The target is the bacterial transcriptional regulator MntR.

Target sequence: MPDSLSASKQDYLETILDFSQETGVARSVDIARTLGVSRASVNKSLGALRDSGLVEHEHYGNIRLTTVGLKMARAVRARHNALKMFLTEILGVDEETAEHDACRMEHAISRTTAQKLEEYLASLKK

Starting nanobody sequence: QVQLVETGGGLVQPGGSLKLSCAASGSIYRFLSMGWYRQAPGKQRELVATMNRYGDTDSEDSVKGRFTISRDNAKNTVYLQMNSLKPEDTAVYYCNAIRRGGTISDYWGQGTQVTVSS

Every structure and binding outcome here is a computer prediction, not a measurement.

Mutant 1. How does the starting binder fare with the CDR3 swaps T103->G and S105->N?

Result: The mutant outperforms it in silico and becomes the incumbent, the base for further swaps. T103 rests against target E22, whereas glycine, with no side chain, only grazes target D18. Neither S105 nor N105 keeps a lasting contact, so the contacts leave the gain unexplained.

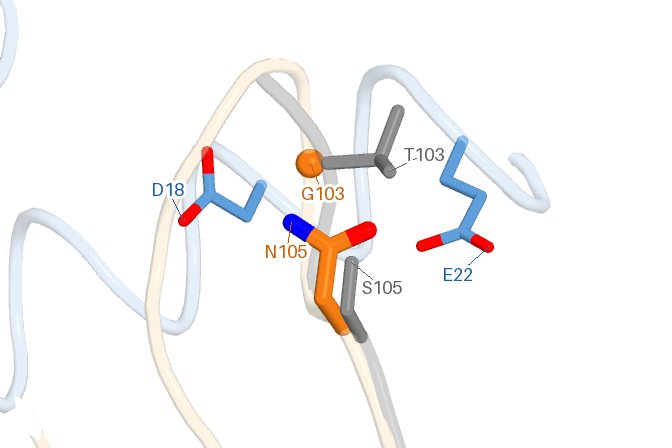
T103->G and S105->N near target D18 and E22, with old side chains gray, new ones orange and target residues blue. Dashes in these pictures mark polar contacts in a single prediction; only those that persist from model to model count as bonds in the text.

Mutant 2. What follows from L32->I in CDR1 and I104->E in CDR3?

Result: This pair underperforms the incumbent in silico and is dropped. I104 lies against target D18, F19 and T34, but glutamate holds none of them, perhaps repelled by the acidic D18. I32 keeps leucine's contact with target L35 while losing T34, so either swap could be responsible.

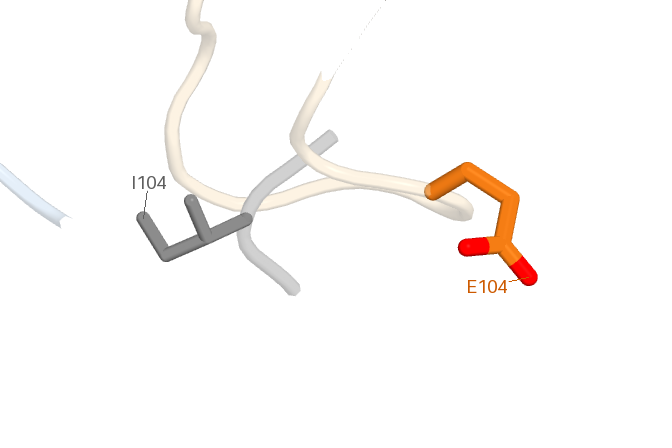
I104->E, with the old binder overlaid on the new pose and no target residue near enough to draw.

Mutant 3. What about T50->H in CDR2 with G101->R in CDR3?

Result: In silico it outperforms the incumbent, and both swaps are kept. T50 touches target G36; the larger histidine also reaches target R33 and hydrogen-bonds to the backbone of V37. R101 merely brushes target E95. Histidine looks the likelier contributor, although binder S27 and N52 also gain hydrogen bonds.

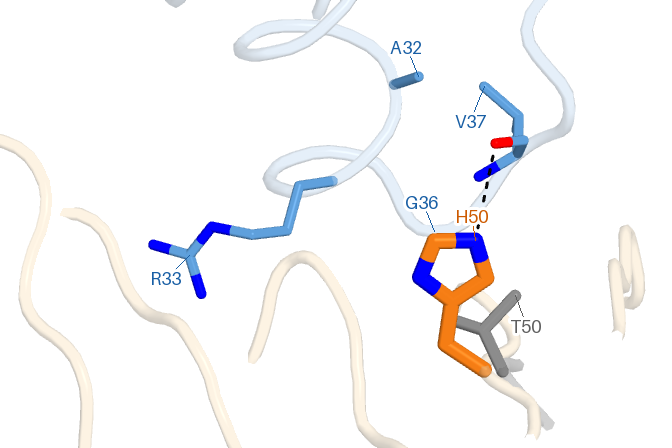
T50->H beside target A32, R33, G36 and V37.

Mutant 4. How does L32->I do alongside R100->Y in CDR3?

Result: It underperforms by a wide margin in silico, and the incumbent stays. R100 forms salt bridges with target E14 and D18 and a hydrogen bond with T15. Neutral tyrosine trades these for contact with target D11. Since I32 retains leucine's contacts here, the lost positive charge is the probable cause, even though binder R101 picks up target E14.

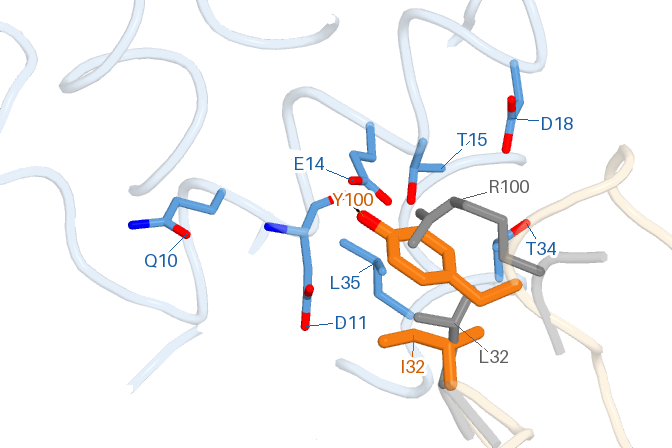
R100->Y and L32->I among target D11, E14, T15, D18, T34 and L35.

Mutant 5. What if S27->Y in CDR1 accompanies I104->E?

Result: The mutant greatly underperforms in silico and is discarded. Tyrosine spreads over target E96, T97 and H100 but lacks serine's hydrogen bond to H100. E104 again finds no stable partner, giving up isoleucine's packing and a backbone hydrogen bond to target E22. The repeat suggests that glutamate suits this spot poorly.

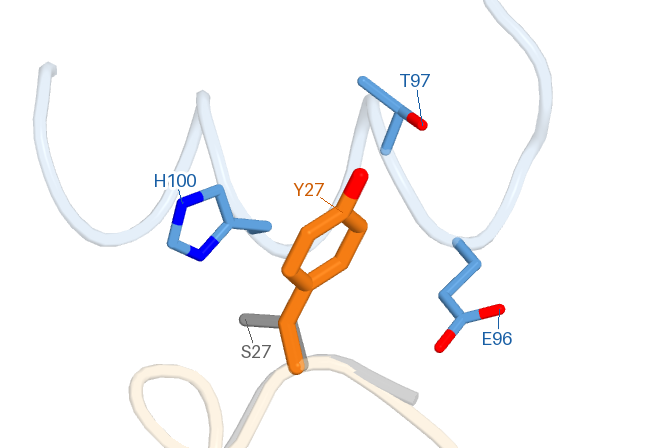
S27->Y with target E96, T97 and H100.

Mutant 6. How do G26->D in CDR1 and D58->T in CDR2 compare with the incumbent?

Result: They underperform in silico and are not kept. D26 puts a negative charge beside target E96, which glycine only skims, so repulsion is plausible. D58 touches target V37 and S38; threonine loses V37 but hydrogen-bonds to the S38 backbone.

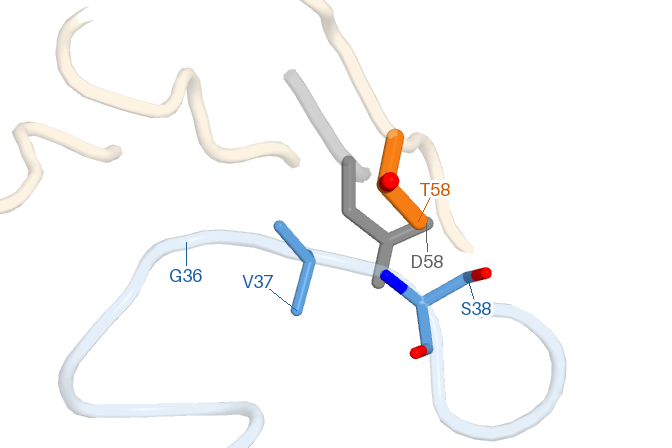
D58->T next to target G36, V37 and S38.

Mutant 7. What comes of Y29->M in CDR1 plus R99->P in CDR3?

Result: The incumbent stands, as this mutant underperforms it severely in silico. Beforehand, Y29 leans on target H100 and R104, and R99 has slight contact with target E99. The mutant cannot be placed reliably, so its contacts are unknown. Proline restricts the backbone and might distort CDR3, but losing the aromatic ring could also matter.

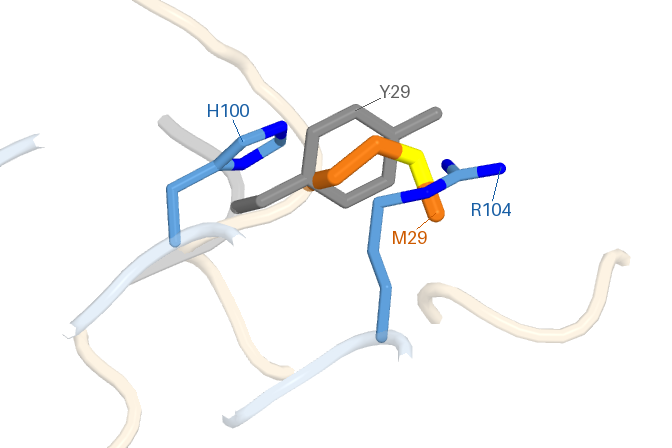
Y29->M with target H100 and R104.

Mutant 8. Where do T57->Y in CDR2 and I104->K in CDR3 lead?

Result: The design underperforms in silico and is set aside. Y57, like threonine, hardly meets target G36. Lysine loses the hold that I104 has on target D18, F19, E22 and T34. With either charge failing to make contact, hydrophobic packing seems to be what this position needs.

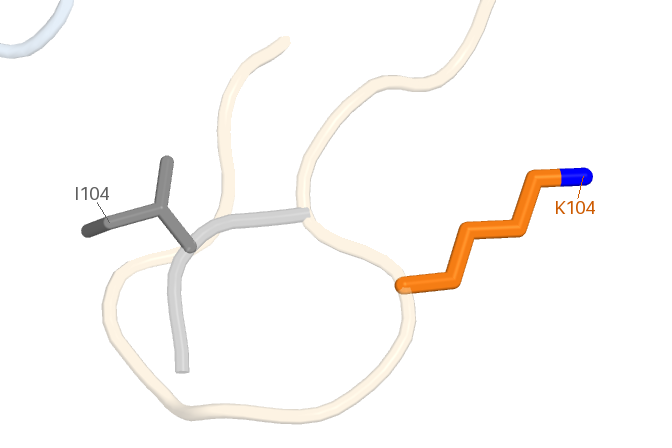
I104->K, with the old binder superimposed on the new pose and no target residue within drawing range.

Mutant 9. What is the effect of S33->L in CDR1 and N52->S in CDR2?

Result: In silico the pair underperforms heavily, leaving the incumbent in place. Binder S33 hydrogen-bonds to the backbone of target R33 and T34, and binder N52 to that of target L35. No trustworthy pose emerges after the swaps. Leucine has no hydroxyl and may crowd the site, while S52 may be too short to reach.

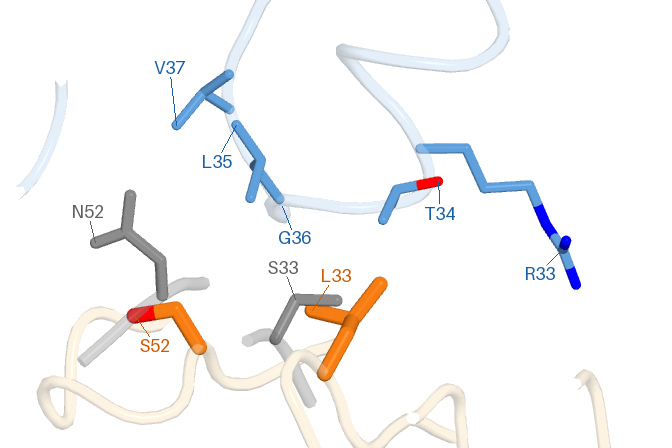
S33->L and N52->S along target R33 through V37.

Mutant 10. How does Y54->H in CDR2 fare with N96->D in CDR3?

Result: It underperforms in silico, and neither swap is retained. Histidine preserves tyrosine's contact with target A7 and S8 and its hydrogen bond to D11. The smaller ring, however, loses the packing against D11 and the bond to the A7 backbone. Binder D96 also gives up asparagine's faint touch on target R33.

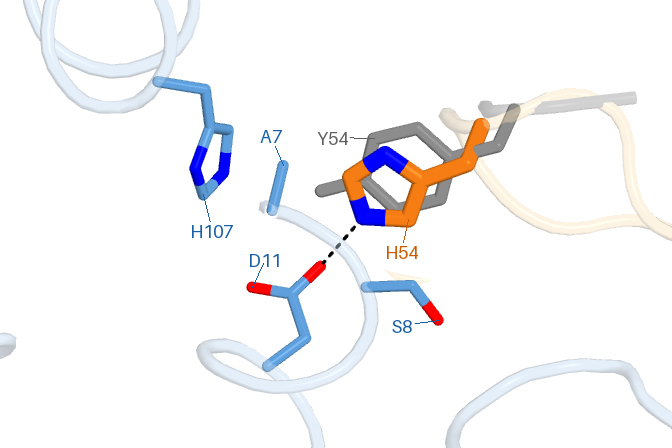
Y54->H near target A7, S8, D11 and H107.

Mutant 11. What happens with S33->N in CDR1 and R53->K in CDR2?

Result: This combination underperforms the incumbent in silico and is dropped. Lysine maintains arginine's salt bridge to target D11. Asparagine keeps serine's bond to the backbone of target R33 but not T34, and binder S27, R30 and H50 lose packing. The smaller serine probably fits this stretch more closely.

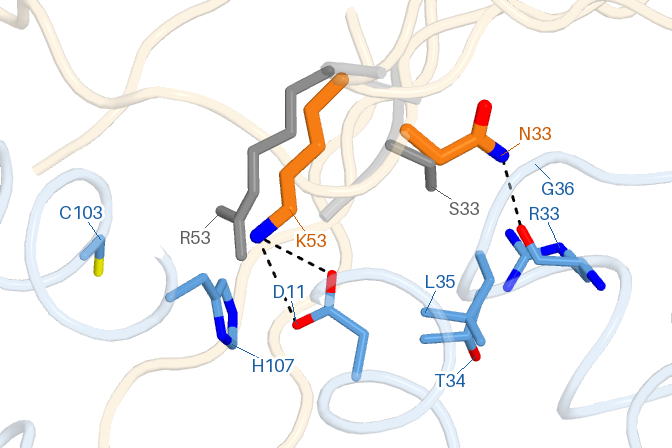
S33->N and R53->K with target D11 and R33 through G36.

Mutant 12. How do the CDR3 swaps I98->K and R100->Q turn out?

Result: They underperform sharply in silico, so the incumbent remains. K98 still lies against target R33 and T34. Glutamine hydrogen-bonds to target D11 and E14 but cannot replace arginine's salt bridges, again suggesting a need for positive charge. Binder D106 also loses its bridge to target R33, so the cost may be shared.

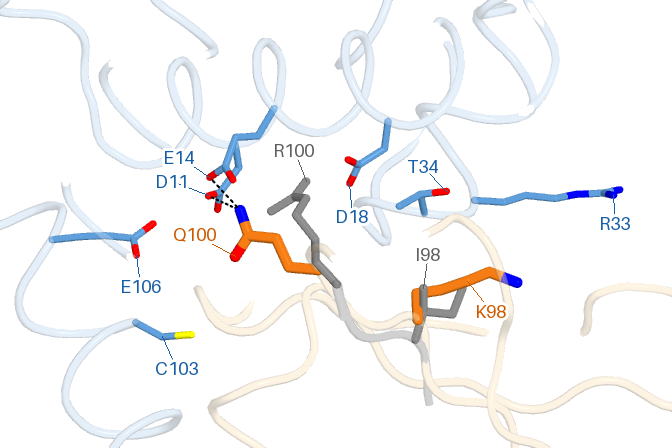
R100->Q and I98->K amid target D11, E14, D18, R33 and T34.

Mutant 13. What do G26->R in CDR1 and N96->W in CDR3 bring?

Result: The mutant underperforms by a large margin in silico and is rejected. Both positions start with marginal contacts; now R26 forms a salt bridge with target E96, and W96 presses against target R33. Elsewhere, binder S33 loses target L35 and binder D58 loses target V37. These changes do not readily explain so large a drop.

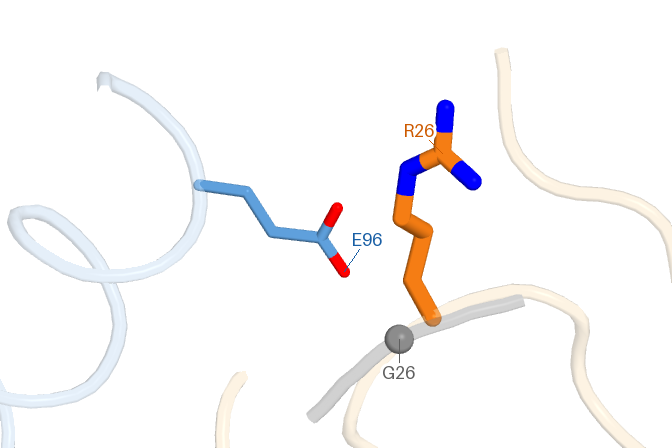
G26->R beside target E96.

Mutant 14. What if CDR3 carries N96->D and D106->W?

Result: It underperforms in silico, and the incumbent is unchanged. Tryptophan replaces the salt bridge between D106 and target R33 with simple packing. The new acid, D96, makes no persistent contact, so it apparently cannot take over the charge pairing.

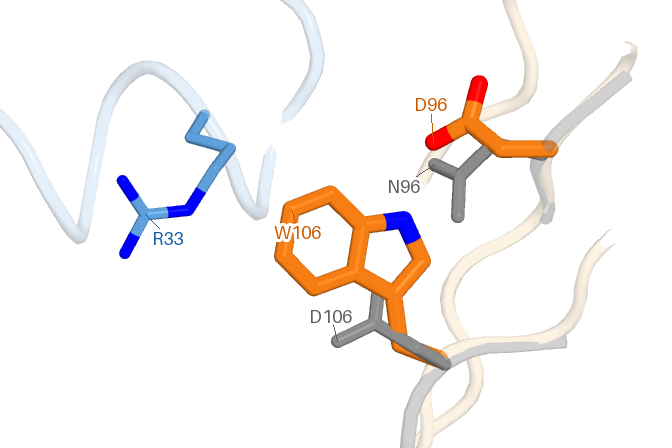
D106->W and N96->D around target R33.

Mutant 15. How does CDR2 respond to H50->M and Y54->I?

Result: In silico the design underperforms substantially and goes no further. Methionine keeps target G36 but loses histidine's contact with R33 and bond to the V37 backbone. Isoleucine still meets target A7 and S8, without tyrosine's hydrogen bonds to A7 and D11. Both swaps remove polar groups, which these sites seem to favor.

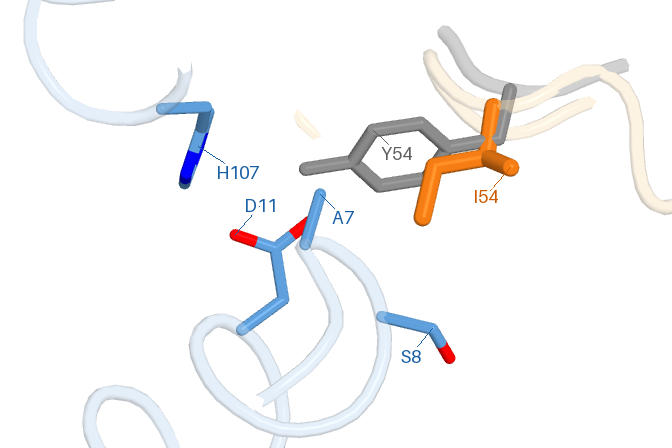
Y54->I with target A7, S8, D11 and H107.

Mutant 16. What do the CDR1 swaps Y29->D and R30->I do?

Result: The mutant outperforms the incumbent in silico and replaces it. Where Y29 rests on target H100 and R104, aspartate forms a salt bridge with R104. I30 exchanges arginine's contact with target E99 for packing against H100 and C103. Charge pairing beside a hydrophobic contact may explain the gain, though neither swap is tested alone.

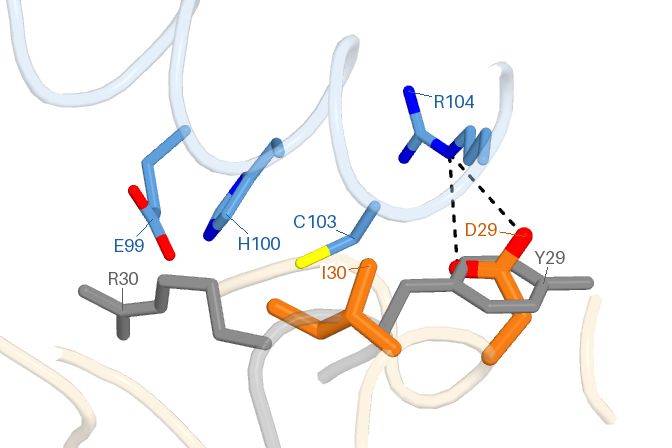
R30->I and Y29->D near target E99, H100, C103 and R104.

The best design carries Y29->D, R30->I, T50->H, G101->R, T103->G and S105->N. It far outperforms the start in silico, with a confidently predicted interface.

Final sequence: QVQLVETGGGLVQPGGSLKLSCAASGSIDIFLSMGWYRQAPGKQRELVAHMNRYGDTDSEDSVKGRFTISRDNAKNTVYLQMNSLKPEDTAVYYCNAIRRRGGINDYWGQGTQVTVSS

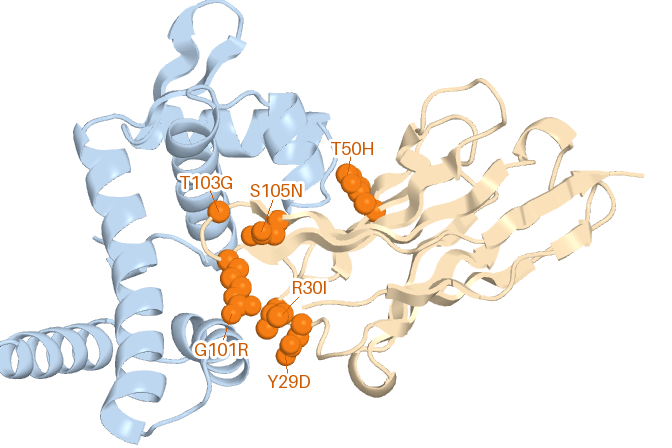
The whole final complex, with the target pale blue, the binder pale orange and side chains that differ from the start as orange spheres.

Because the swaps come in pairs, preferences at single positions are inferences. The predictions favor matched charges: binder R100 at target E14 and D18, binder R53 at target D11, and binder R99 and R101 at target E96. The binder's acidic D29 and D106 meet target R104 and R33, respectively.

They also favor hydrogen-bonding residues along the target backbone from R33 to V37, supplied by the binder's small S33 together with H50 and N52. Binder Y54 offers a ring and a hydroxyl to target A7, S8 and D11, while binder I30, L32, I98 and I104 provide hydrophobic packing.

On the binder, the predictions argue against neutralizing R100 or D106, charging position 104, enlarging S33, putting proline at 99, or stripping the polar groups from 50 and 54.